# Redesigning an antibody against acyl carrier protein

Our target is acyl carrier protein from Pseudomonadota: MSPVSQILSDSLATILENVSTETPIEFNSDTNILDFVDSFAIVDLLLETEGRLETEFGRYVPLADDTIFDAEKSPLRKWSTWISYVESRLAE

Our starting antibody Fv, numbered sequentially along each chain: VH: QVQLQQSGAELMKPGASVKISCKATGYDFRNGRIEWVKQRPGHGLEWIGEIIPPYDIGHYNEKFKGKATFTADKSSNTAYMQLSSLTSEDSAVYYCARKRNFTFSPIDYWGQGTSVTVSS VL: DIKMTQSPSSMYASLGERVTITCKASQDIFYNINWFQQKPGKSPKTLIYRTTNLEDGVPSRFSGSGSGQDYSLTISSLEYEDMGIYYCLQIAQFPLTFGSGTKLEIK

Every structure and binding effect we discuss is computed, not measured.

## 1. Heavy-chain 33, 54, 102 and 103

We begin with heavy-chain R to Y at position 33, P to A at 54, F to G at 102 and T to P at 103. On the target, R33 salt-bridges D44, P54 touches L47, F102 spans T14, I15, N18, D44 and E48, and T103 hydrogen-bonds to D44 and the F40 backbone.

With these replacements, predicted affinity falls. No reliable pose emerges, and we cannot single out a culprit.

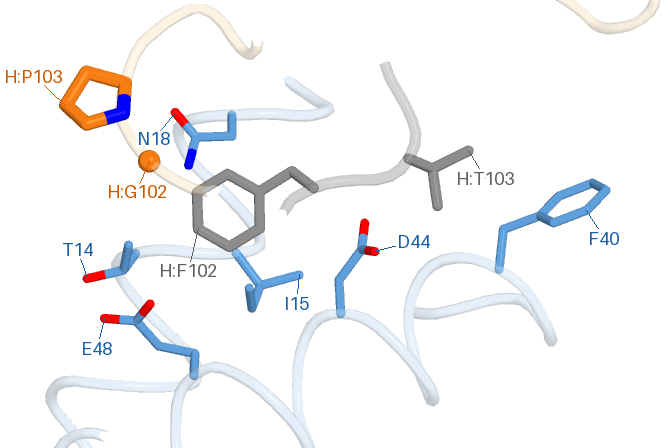
Heavy-chain F to G at 102 and T to P at 103 on the parent's pose, old gray and new orange, with target N18, F40 and D44 blue. Dashes in these pictures mark polar contacts in a single prediction; the text goes by what most predictions agree on, which may be fewer bonds.

## 2. Heavy-chain 102

Now take heavy-chain F to T at position 102 alone, replacing that ring against target N18 and D44.

The predicted consequence is weakened binding. The pose is uncertain, but this parent's loop probably relies on the ring's broad surface.

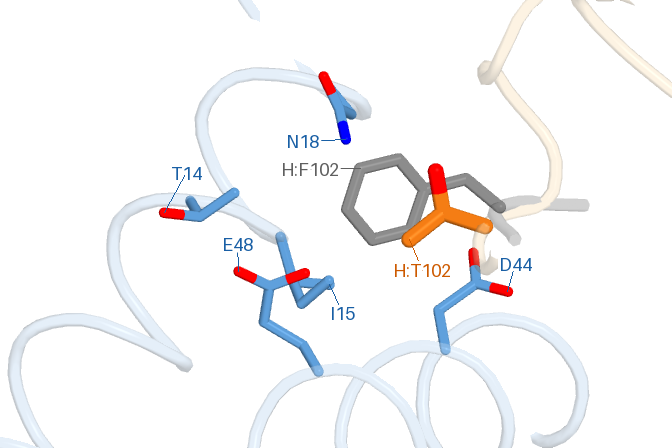
Heavy-chain F to T at 102, with target N18, D44 and E48.

## 3. Heavy-chain 59, light-chain 94

Next come heavy-chain H to K at position 59 and light-chain F to R at 94. Both original rings rest against target F40.

Relative to the parent, modelled binding deteriorates sharply, with no dependable pose. Flexible, charged side chains are presumably poor partners for a phenyl ring.

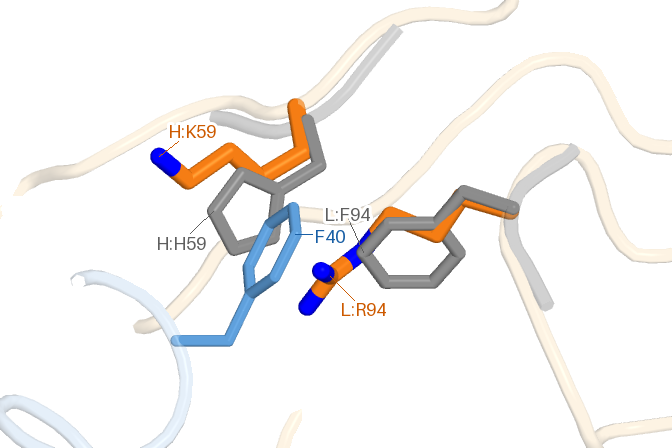
Heavy-chain H to K at 59 and light-chain F to R at 94 on the parent's pose, with target F40.

## 4. Heavy-chain 33, 101 and 103, light-chain 91

We combine heavy-chain R to Y at position 33, N to K at 101 and T to R at 103 with light-chain I to V at 91. R33 and T103 hold target D44, N101 grazes it, and I91 makes no lasting contact.

Introducing these greatly lowers predicted affinity. Without a trustworthy pose, we can only suspect disruption around target D44.

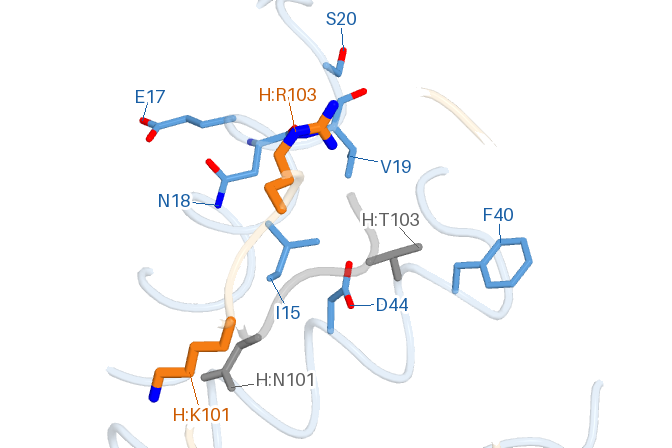
Heavy-chain T to R at 103 and N to K at 101 on the parent's pose, with target N18, F40 and D44.

## 5. Heavy-chain 102 and 103

Consider heavy-chain F to K at position 102 and T to S at 103, neighbours that both meet target D44.

Once they are made, we expect a far looser grip. The pose is unresolved, though losing a ring and a methyl group plausibly costs packing. Our parent remains the starting design.

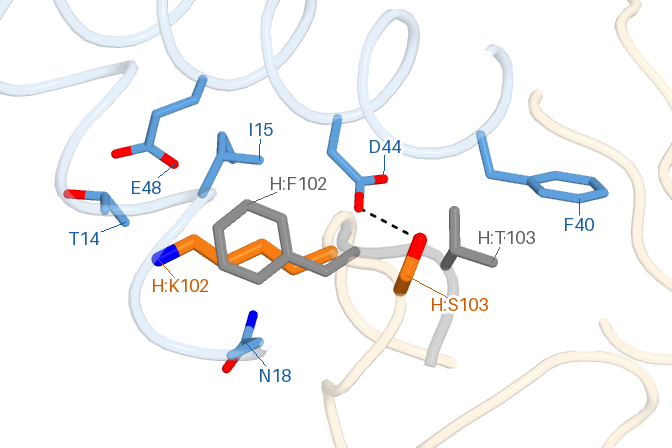
Heavy-chain F to K at 102 and T to S at 103, with target N18, F40 and D44.

## 6. Heavy-chain 28

We move to heavy-chain D to N at position 28, where the aspartate lies near target E54.

Through this replacement, predicted affinity rises, giving us a new parent. N28 hydrogen-bonds to E54, so a similarly sized neutral amide apparently turns repulsion into attraction. Heavy-chain I52 and N101 also settle against target L47.

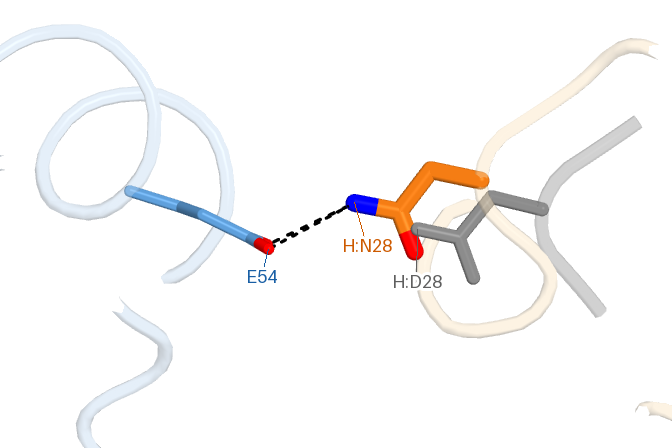
Heavy-chain D to N at 28, with target E54.

## 7. Heavy-chain 33 and 101

What about heavy-chain R to Y at position 33 with N to H at 101? R33 salt-bridges target D44, and N101 touches target L47.

The computed consequence is weaker binding, so we keep neither. Y33 hydrogen-bonds to D44 and touches L47, while H101 hydrogen-bonds to target E48. Perhaps these gains cannot repay the lost salt bridge here, or histidine fits poorly.

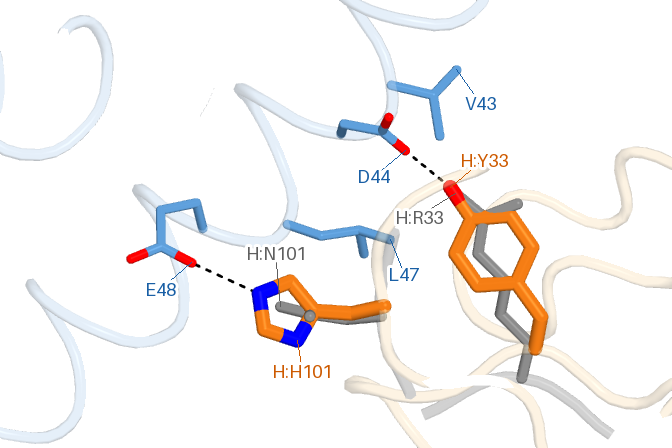
Heavy-chain R to Y at 33 and N to H at 101, with target D44, L47 and E48.

## 8. Heavy-chain 28

Now we try heavy-chain N to R at position 28, replacing the amide bonded to target E54.

Predicted binding persists about unchanged, and N28 stays. Arginine salt-bridges E54 and hydrogen-bonds to target T55, but the cost of ordering and desolvating it may cancel the benefit.

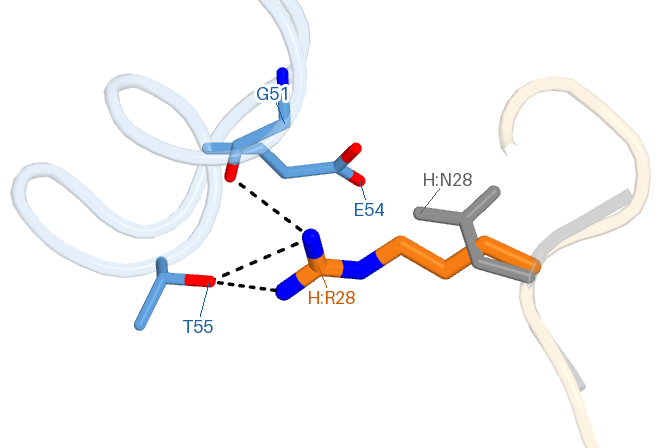
Heavy-chain N to R at 28, with target E54 and T55.

## 9. Heavy-chain 57

This mutant carries heavy-chain I to W at position 57, where isoleucine just brushes target V43.

Introducing tryptophan raises predicted affinity, and we keep it. The indole covers target V43, L46, A64 and F69, likely burying a hydrophobic patch. Heavy-chain Y55 leaves V43 and L46, touches target P62 and hydrogen-bonds to the L63 and A64 backbone.

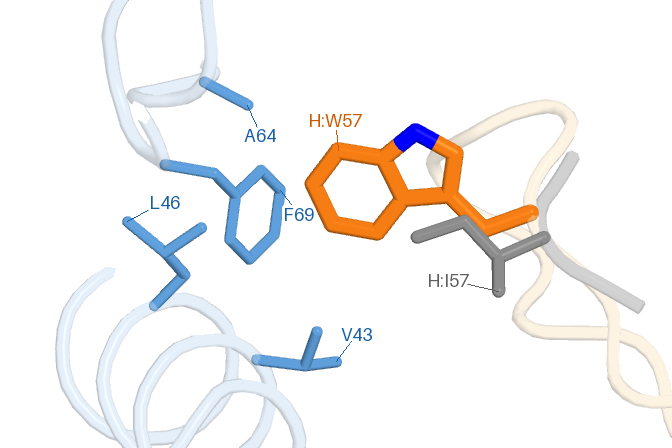
Heavy-chain I to W at 57, with target V43, L46, A64 and F69.

## 10. Heavy-chain 103, light-chain 30

We pair heavy-chain T to R at position 103 with light-chain F to I at 30. T103 touches target F40 and hydrogen-bonds to D44; F30 has no stable target partner.

The modelled grip is tighter, and both go forward. R103 retains the F40 contact and its backbone bond to D44, and now salt-bridges that aspartate. Since I30 stays unengaged, charge pairing is the likelier explanation, though we haven't isolated it.

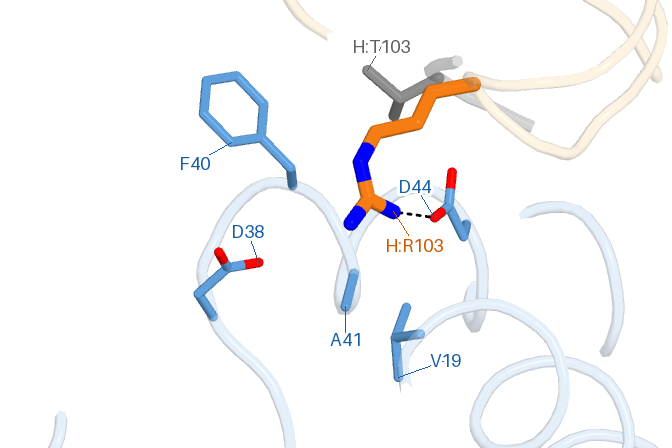
Heavy-chain T to R at 103, with target F40 and D44.

## 11. Heavy-chain 102

Here is heavy-chain F to G at position 102 by itself. The ring currently lies against target N18 and D44.

With this replacement, predicted affinity falls steeply, so the parent stands. Glycine hardly reaches D44, and heavy-chain N31 and R33 lose contact with target L47. In these surroundings, little seems to compensate for the missing ring.

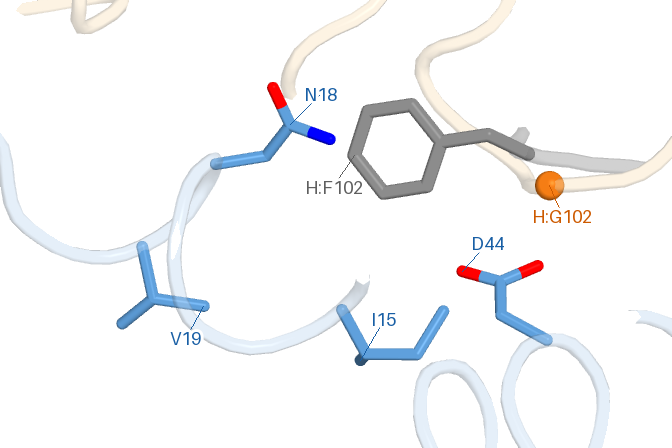
Heavy-chain F to G at 102, with target N18 and D44.

## 12. Heavy-chain 33, 52, 55 and 101

Take heavy-chain R to N at position 33, I to P at 52, Y to S at 55 and N to H at 101. On the target, R33 pairs with D44, I52 and N101 touch L47, and Y55 engages E50 and P62 through A64.

The predicted consequence is much weaker binding, and we discard the set. No convincing pose appears; stripping several anchors together is a plausible cause.

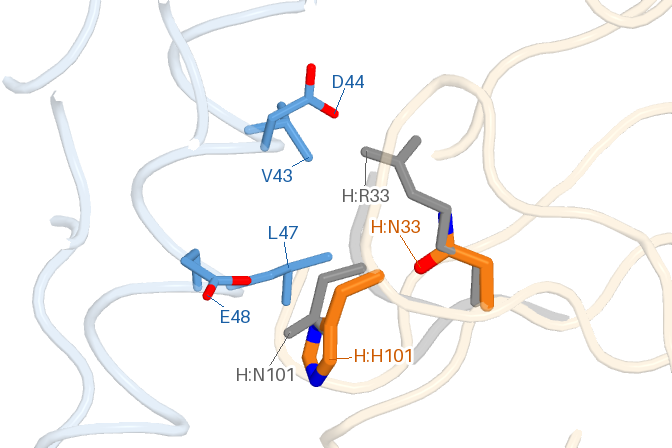
Heavy-chain N to H at 101 and R to N at 33 on the parent's pose, with target D44 and L47.

## 13. Heavy-chain 31

Next is heavy-chain N to L at position 31. The asparagine hydrogen-bonds to the backbone of target L47.

Relative to the parent, computed binding deteriorates, so we retain asparagine. Leucine touches target E50, G51, E54 and Y60, but trading a hydrogen bond for hydrocarbon beside carboxylates is probably unfavorable.

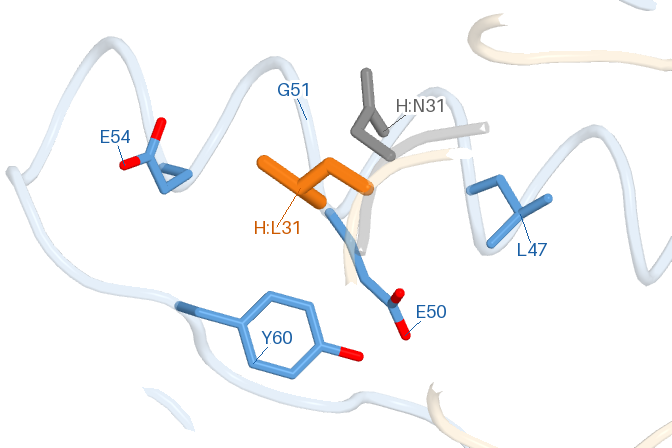
Heavy-chain N to L at 31, with target L47, E50 and E54.

## 14. Heavy-chain 33, 52, 101 and 102

Now consider heavy-chain R to Y at position 33, I to V at 52, N to S at 101 and F to G at 102. On the target, R33 pairs with D44, I52 touches V43 and L47, N101 touches L47, and F102 meets N18 and D44.

Introducing these raises predicted affinity, and the mutant becomes our parent. Y33 hydrogen-bonds to D44 and joins V52 against V43 and L47, while S101 still touches L47. The backbones of heavy-chain G102 and F104 bond to target N18, and heavy-chain R103 switches its salt bridge to target E17.

Remember that this glycine alone was predicted to be very costly. Its companions may let the loop rearrange, so the credit belongs to the combination.

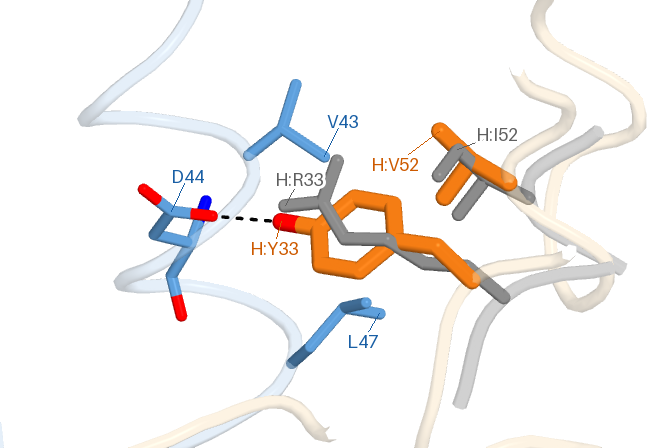
Heavy-chain R to Y at 33 and I to V at 52, with target V43, D44 and L47.

## 15. Heavy-chain 28, light-chain 30

We try heavy-chain N to F at position 28 with light-chain I to P at 30. N28 hydrogen-bonds to target E54, and I30 skims target V19 through T21.

Once both are made, we expect a looser grip, and keep neither. F28 merely leans on E54, while light-chain N32 and R50 lose bonds to the target backbone at N18 and E17, respectively. Either replacement could be responsible.

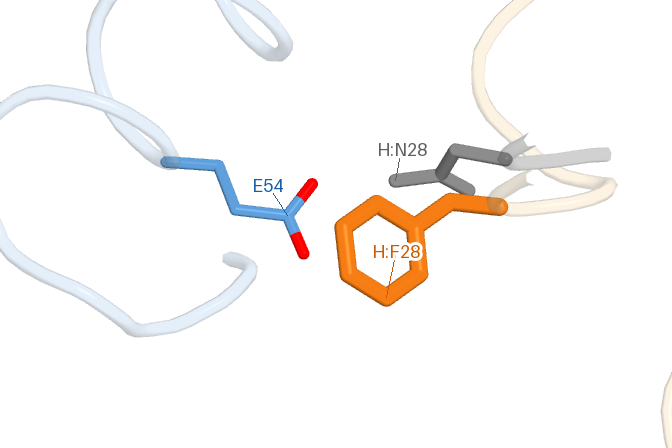
Heavy-chain N to F at 28, with target E54.

## 16. Heavy-chain 31

We turn to heavy-chain N to S at position 31, where asparagine now only grazes target G51 and E54.

With this replacement, predicted affinity holds roughly steady, and the parent stays. Serine makes no persistent contact, suggesting there was little left to lose.

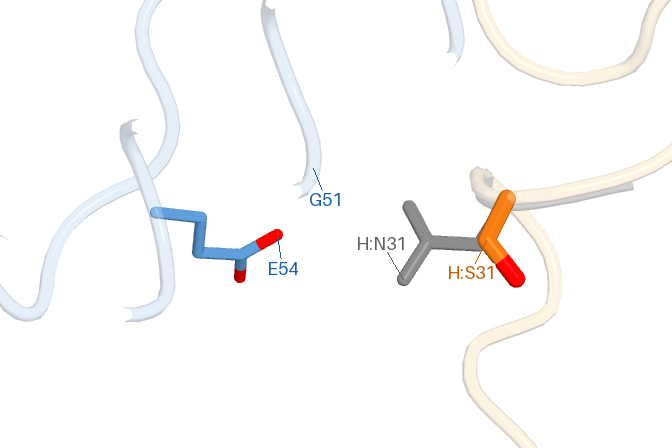
Heavy-chain N to S at 31, with target G51 and E54.

## What this target wants

Our best design is mutant 14, predicted to bind far better than the start: VH: QVQLQQSGAELMKPGASVKISCKATGYNFRNGYIEWVKQRPGHGLEWIGEIVPPYDWGHYNEKFKGKATFTADKSSNTAYMQLSSLTSEDSAVYYCARKRSGRFSPIDYWGQGTSVTVSS VL: DIKMTQSPSSMYASLGERVTITCKASQDIIYNINWFQQKPGKSPKTLIYRTTNLEDGVPSRFSGSGSGQDYSLTISSLEYEDMGIYYCLQIAQFPLTFGSGTKLEIK

It carries the new heavy-chain residues N28, Y33, V52, W57, S101, G102 and R103, plus light-chain I30.

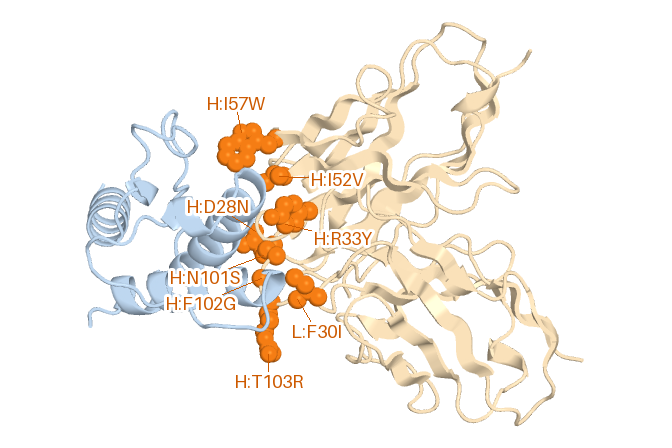
The final complex, target pale blue and binder pale orange, with changed side chains as orange spheres.

The predictions favor covering the target's hydrophobic surface: a large aromatic at heavy-chain 57 for V43, L46, A64 and F69, compact nonpolar residues at heavy-chain 52 and 54 for L47, and rings at heavy-chain 59 and light-chain 94 for F40.

They also favor hydrogen-bond donors or positive charges facing the target's acids: heavy-chain N28 and R30 for E54, Y55 for E50, Y33 for D44 and R103 for E17. Light-chain N32 and R50 add bonds to the target backbone around N18.

They disfavor an acid at heavy-chain 28, leucine at heavy-chain 31, and exchanging both rings beside target F40 for charges. And they support giving up the ring at heavy-chain 102 only when suitable neighbouring replacements come with it.